Mutating a nanobody against a DUF3152 protein

The target was a DUF3152 domain-containing protein from Actinomycetes. Its site combined a short, largely nonpolar helix, the strands beside it and several surrounding loops.

Target sequence: MVLATGGVLAGAPLFSGVSDRGALPVDVDQPRRPDAQVGPGLVGAQPVHPGAVVKRKEPRAVPEAGSGEFEVAAAPDLLPGSADVAYTVEVERPLPFTPAEVAREVEATLRDPRSWGGRLGVTLRRVEARPGLRILLATPATTDALCAPLDTAGRVSCRNGPLVVLNAVRWASAVPWYADAVSSYRTYVVNHEVGHALGRPHQRCPGPGSPAPVMQQQTYGLQGCRRSVWPSPAEVGGS

The binder was a 113-residue nanobody, which started as: DVQLVESGGGLVQPGGSLRLSCAASESISSDTVMAWYRQGPGEQRELVAVIAAGNKLIYADSVKGRFTISRDNAKNMVYLLMSNLRPEDTAVYYCNRLGYKPWGQGTQVTVSS

Here is the predicted structure of the unmutated complex.
């Protein structure tokens, strides 16, 4: 945990306010000098065969609003104190995702050695009761309500105190620059929002062509960076 | 657990007004996210109004301009002032700390001509 010297702390970190208050999350002045022409010509975004049919699954339809009731994914019991962070994975009814499938994806991300747990030496374990952190997959309306006063406009996820709130539209469809890799977007958003729970501040793209920090707000854009879904070395070392 | 007791429902004519109250057993503060939901017969519970951190207010489109959520933290109370009521507002209304259990028993609002 980083000591917030002189920082403004709301009693509930409902805000991403510590990182958003003095932060300029849209402050992208790092790349203002470079000749960006090298980055845009690189491989990756261009369809090789414009006439080829991209065969991908249609995104699941996500209702705008739900019931406010969350179903908890089943998990093995943990002994008290056996993990630094005990978390639940929960899905709002009637979203078209089962708690079990969402929990498998979230857990796969958080157990990966490249995620915060492995990088910071913090144990995160999924439970079904008495969590310190609740990871909620929610409809846009419920996300907006839980993330207030942050304006999520039905399009982004957030951290609100003990809640990580994942927007189900983004879970289903990602954003355009992740459209061919929705599972990668899910990895990104889980790491990003859990990063807030672990006290990690927003970051900016460090320069065109660089991997985006996972704490960059990639849902709003890449700002010249390449998409990247794991904490960067700088994000692990920085306090 | 926070216990929530809703009250103030009743029978009202179209165009009428009601004020719903929600008493919380634990302290509610300006950082606590409180919401009103409603559930009509055979329907799923739907969000009506939110009062969130920083006193940010969010309303369902169907009630904007007619309903007002407020709170009195000294009394641990949340209110829903309902104006210009319509038959489609007929439902059981529930107060809840958004994202948490348990739910209260609710209070019935019936709007009939």
């Amino acid at each position: 945990m980083v000591l917030a010297t002189g920082g403004v702390l709301a009693g509930a970190p409902l805000f991403s306010g510590v990182s958003d208050r003095g932060a300029l999350p849209v402050d992208v002045d790092q790349p203002r000098r470079p000749d960006a022409q090298v980055g845009p010509g690189l491989v990756g975004a261009q369809p090789v065969h414009p006439g080829a049919v991209v065969k991908r699954k249609e995104p699941r339809a996500v209702p705008e609003a739900g019931s406010g009731e969350f179903e908890v994914a089943a998990a093995p019991d943990l002994l008290p104190g056996s993990a630094d962070v005990a978390y639940t994975v929960e899905v709002e009814r009637p979203l078209p995702f089962t708690p079990a499938e969402v929990a498998r994806e979230v857990e796969a991300t958080l157990r990966d050695p490249r995620s915060w747990g492995g990088r910071l030496g913090v144990t995160l374990r999924r439970v079904e009761a008495r969590p310190g952190l609740r990871i909620l997959l929610a409809t846009p309306a419920t996300t907006d309500a839980l993330c207030a006063p942050l304006d999520t406009a039905g399009r982004v996820s957030c951290r609100n105190g003990p809640l990580v709130v994942l927007n189900a539209v983004r879970w289903a469809s990602a954003v355009p620059w992740y459209a061919d890799a929705v599972s990668s977007y899910r990895t990104y958003v889980v790491n990003h929002e859990v990063g807030h729970a672990l006290g990690r501040p927003h970051q900016r793209c460090p320069g065109p062509g660089s991997p985006a920090p996972v704490m960059q707000q990639q849902t709003y854009g890449l700002q010249g960076c390449r998409r990247s879904v794991w904490p960067s070395p700088a994000e692990v070392g920085g306090s | 657990d926070v216990q929530l007791v809703e009250s103030g429902g009743g029978l009202v004519q179209p165009g009428g007004s009601l004020r719903l109250s929600c008493a919380a057993s634990e302290s509610i503060s300006s950082d606590t996210v409180m919401a009103w939901y409603r559930q009509g017969p055979g329907e799923q519970r739907e969000l009506v109004a939110v009062i969130a951190a920083g006193n940010k207010l969010i309303y369902a489109d169907s009630v904007k301009g007619r309903f007002t959520i407020s709170r009195d933290n000294a009394k641990n109370m949340v209110y829903l002032l309902m104006s210009n009521l319509r038959p489609e507002d007929t439902a059981v209304y529930y107060c809840n700390r958004l994202g948490y259990k348990p739910w209260g028993q609710g209070t019935q609002v019936t709007v009939s001509s």

Residues are numbered sequentially along each chain, without an antibody numbering scheme. All structures and binding outcomes here were computational estimates, and none was measured.

In the starting model, the binder's CDR2 residues V50 and I58 rested on A145 of the target helix, while its K56 met target A148 and P149. In CDR3, L98 lay against the same helix, and the backbone of G99 hydrogen-bonded to target R134. The framework also took part: Y37 covered target S67 and G68, R45 formed a salt bridge with target E69, and W103 leaned on that glutamate. Each trial was compared with the reference, meaning the best design up to that point.

The first trial was L98->F in CDR3, and predicted binding suffered badly. Leucine had touched target A145 and L146, but with phenylalanine the binder could not be placed reliably. Both side chains are hydrophobic, so the trouble probably lay in fitting a larger, rigid ring against the helix.

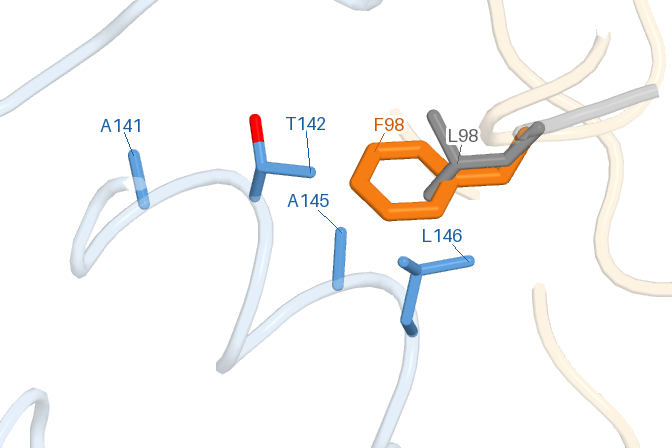
L98->F laid onto the earlier pose near target A145 and L146, with the old side chain gray, the new one orange and target residues blue. The close-ups each come from a single predicted structure, whose polar contacts are dashed; the text counts only contacts that most of the models share.

With V50->K in CDR2, binding was expected to fall far below the reference. Valine had offered target A145 a compact nonpolar surface, whereas the lysine variant had no dependable pose. An alanine methyl group cannot compensate a buried charge, which may have been part of the cost.

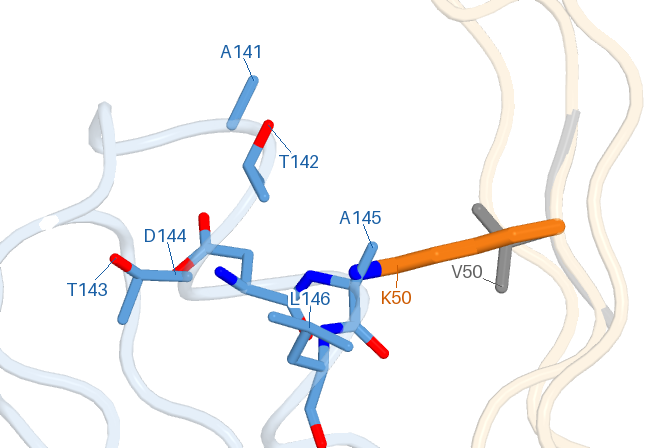
V50->K laid onto the earlier pose, beside target residues A141 through L146.

Following L98->A, the binder was predicted to bind much more weakly. No convincing complex emerged, and alanine was probably too short to replace leucine's contacts with target A145 and L146. Together with the phenylalanine result, this suggested a narrow size range at this position.

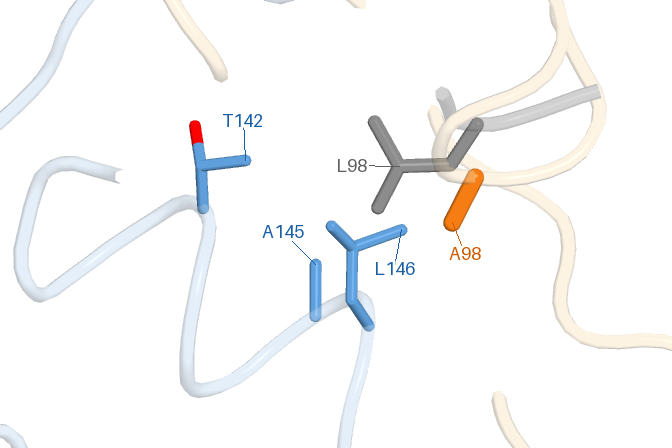
L98->A beside target T142, A145 and L146.

When L98->I was made, predicted recognition of the target improved, and this variant became the reference. Isoleucine kept the contact with target L146 and gave up A145, while elsewhere binder Q44 gained a contact with target P94. Isoleucine is the same size as leucine but branches nearer the backbone, a shape that may have let the binder settle more comfortably.

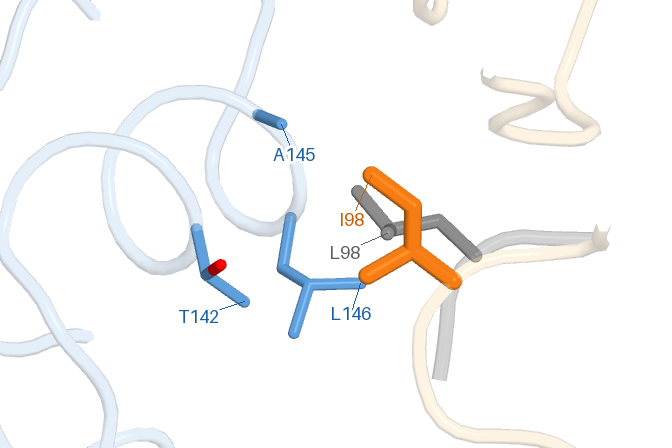
L98->I beside target T142, A145 and L146.

For Y100->F in CDR3, modelled binding suffered severely. Tyrosine had only grazed target R134, P162 and L163, yet removing its hydroxyl left the binder without a trustworthy placement. Those faint contacts did not explain so large a loss.

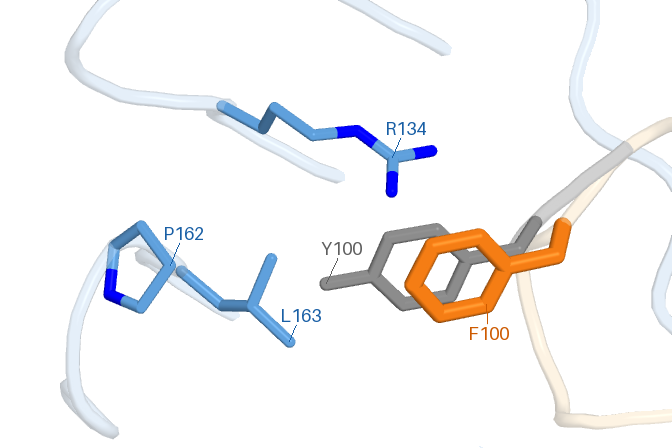
Y100->F near target R134, P162 and L163.

Once V50->I was introduced, binding was expected to drop sharply relative to the reference. Valine had sat against target A145, and the isoleucine variant yielded no reliable arrangement. The mutation added just one carbon and no charge, so space was probably tight here, which could also have counted against lysine.

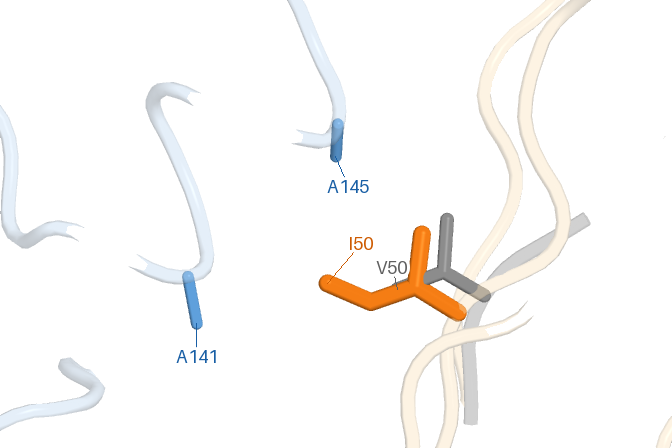
V50->I beside target A141 and A145.

After G54->P in CDR2, the binder was predicted to hold the target far more weakly. Glycine had made no lasting target contact, and the variant's position was uncertain, so contacts offered no explanation. Glycine allows backbone angles that proline forbids, and the loop may have needed that freedom.

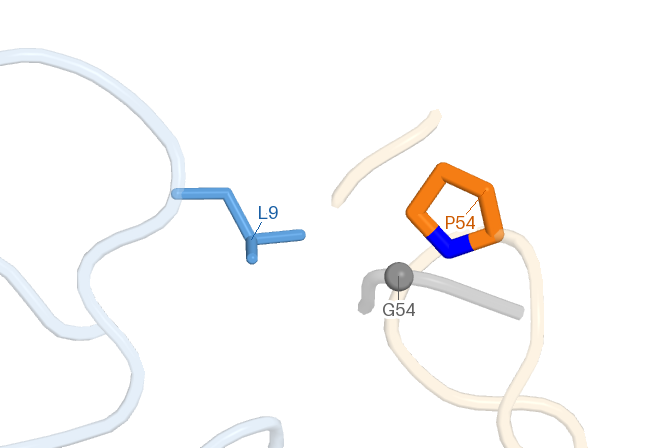
G54->P laid onto the earlier pose, with target L9 drawn.

With G99->M in CDR3, computed recognition deteriorated greatly. Glycine had brought its backbone close enough to hydrogen-bond with target R134, while methionine gave no well-defined complex. A long side chain plausibly obstructed that close approach.

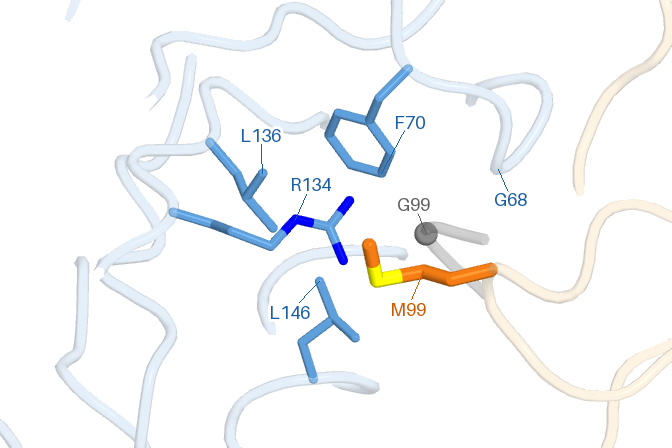
G99->M among target G68, F70, R134, L136 and L146.

In the case of V33->P in CDR1, predicted binding improved greatly. Valine had touched only target A145, whereas proline reached both A145 and L146. Nearby, binder A52 gained a contact with target A145, and binder A53 with target A148. Proline's compact ring and restricted backbone may have seated both CDR1 and CDR2 more snugly on the helix. The mutation joined I98 in the reference.

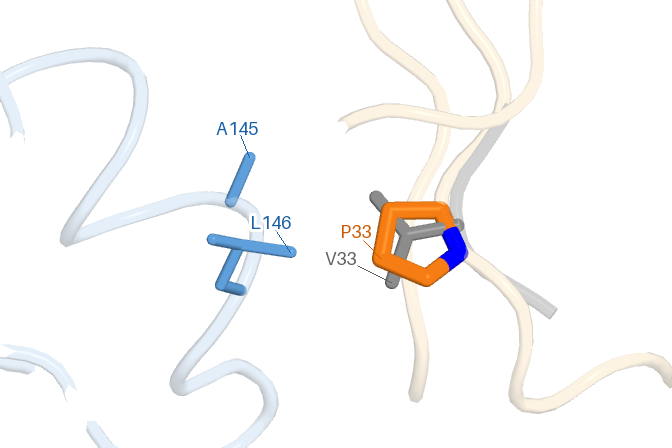
V33->P beside target A145 and L146.

With A53->F in CDR2, binding was expected to decrease steeply from the new reference. Alanine had touched target A148, and phenylalanine kept that contact while adding target A23 and P149. The added contacts did not account for the loss, though accommodating the ring may have strained the fit. Touching more of the target did not guarantee a better design.

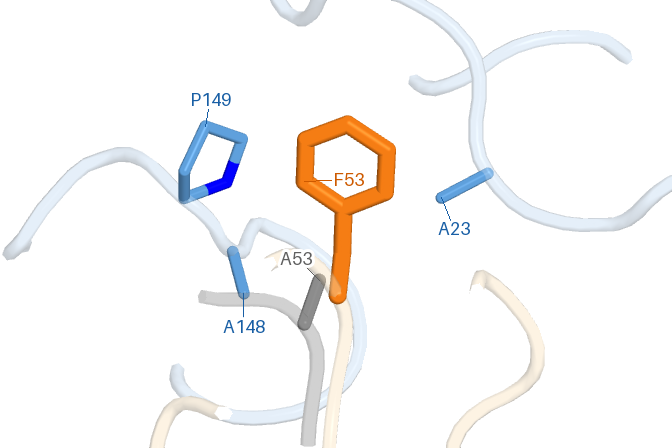
A53->F near target A23, A148 and P149.

Following P33->K, the binder was predicted to bind far less strongly. Proline's contacts with target A145 and L146 gave way to a complex that could not be modelled with confidence. Lysine is long, flexible and charged, and any of those traits could have been a poor match for this nonpolar patch.

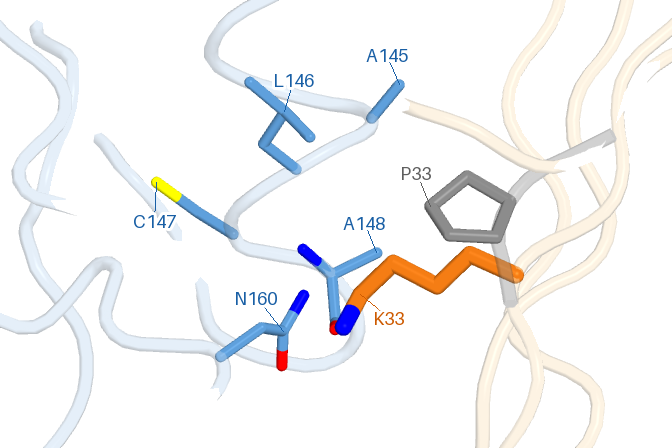
P33->K near target A145, L146, C147, A148 and N160.

When G99->A was made, modelled recognition improved. Alanine preserved the backbone hydrogen bond to target R134 and added contacts with target F70 and L146. Its methyl group apparently filled a small hydrophobic space where methionine had been too large. A99 was carried forward with P33 and I98.

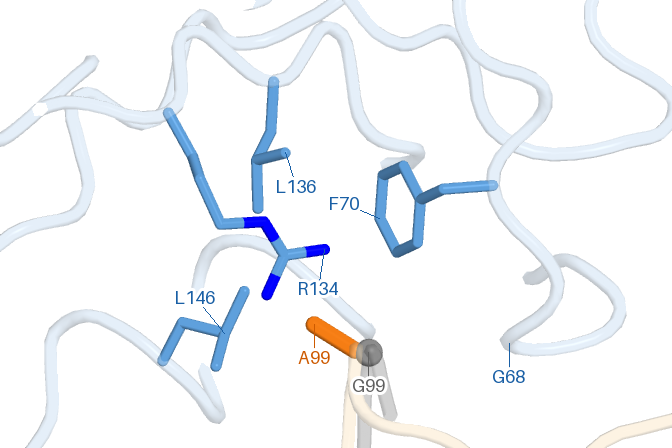
G99->A among target G68, F70, R134, L136 and L146.

As for A99->L, predicted binding suffered heavily. Leucine still touched target F70 and L146 and also reached L136 and L163, but the backbone hydrogen bond to target R134 disappeared. Binder P33 lost its contact with target L146 as well. The larger side chain seemed to wedge the surfaces apart, consistent with the methionine result.

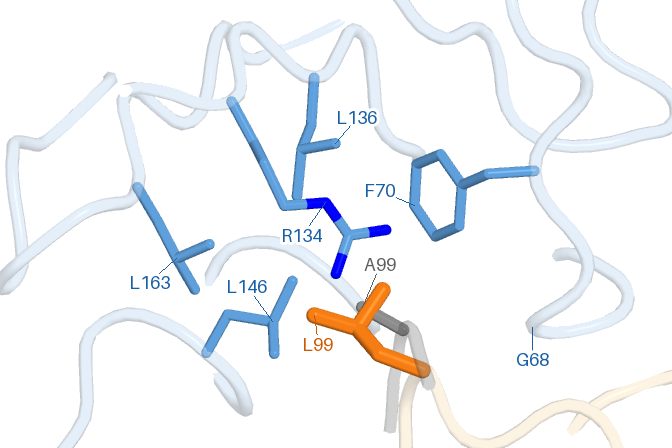
A99->L among target F70, R134, L136, L146 and L163.

Once Y100->Q was introduced, binding was expected to fall far short of the reference. Tyrosine had brushed target R134, P162 and L163, while glutamine brushed only R134. Again, such light contacts explained little. Since neither a plain aromatic ring nor a polar amide could substitute, tyrosine's ring and hydroxyl may both have mattered, perhaps in shaping CDR3.

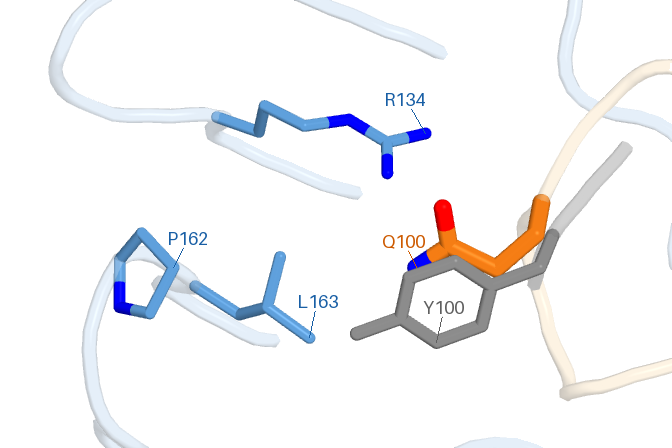
Y100->Q near target R134, P162 and L163.

The best design overall was V33->P + L98->I + G99->A. It had a confidently modelled interface and was predicted to bind far better than the starting nanobody.

Final sequence: DVQLVESGGGLVQPGGSLRLSCAASESISSDTPMAWYRQGPGEQRELVAVIAAGNKLIYADSVKGRFTISRDNAKNMVYLLMSNLRPEDTAVYYCNRIAYKPWGQGTQVTVSS

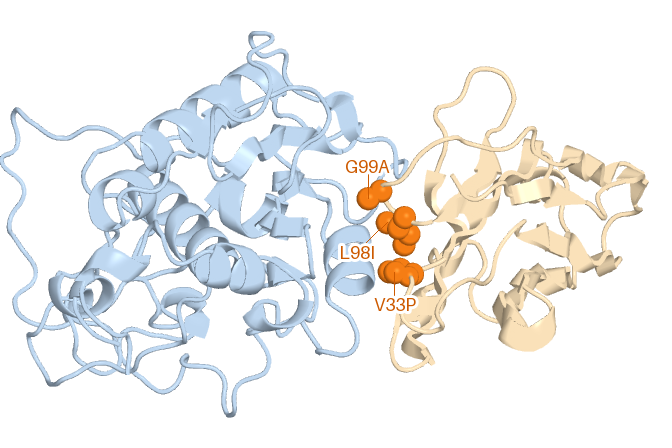
The whole final complex, with the target pale blue, the binder pale orange and the side chains of V33->P + L98->I + G99->A as orange spheres.

The predictions favored a binder that fitted compact nonpolar side chains closely around target A145 and L146. Binder P33 touched both, V50, A52 and I58 gathered on A145, and I98 and A99 met L146, while binder A53 and K56 covered target A148. Among the residues tried, the preferred ones were proline at 33, valine at 50, isoleucine at 98 and alanine at 99, the last being small enough to reach target F70 while keeping the backbone hydrogen bond to target R134.

The framework held the target loop from A65 to E69 through aromatic Y37 and W103, the salt bridge from R45, and L47, which in the final model touched target A65 and shared a backbone hydrogen bond with target G66. These positions were never varied, so their preferences remained untested.

The predictions argued against extra bulk at binder positions 50 and 53, anything as large as leucine at 99, either a ring or a very short side chain at 98, and lysine facing the helix at 33 or 50. They also favored keeping G54 and Y100, even though those residues made little direct contact with the target.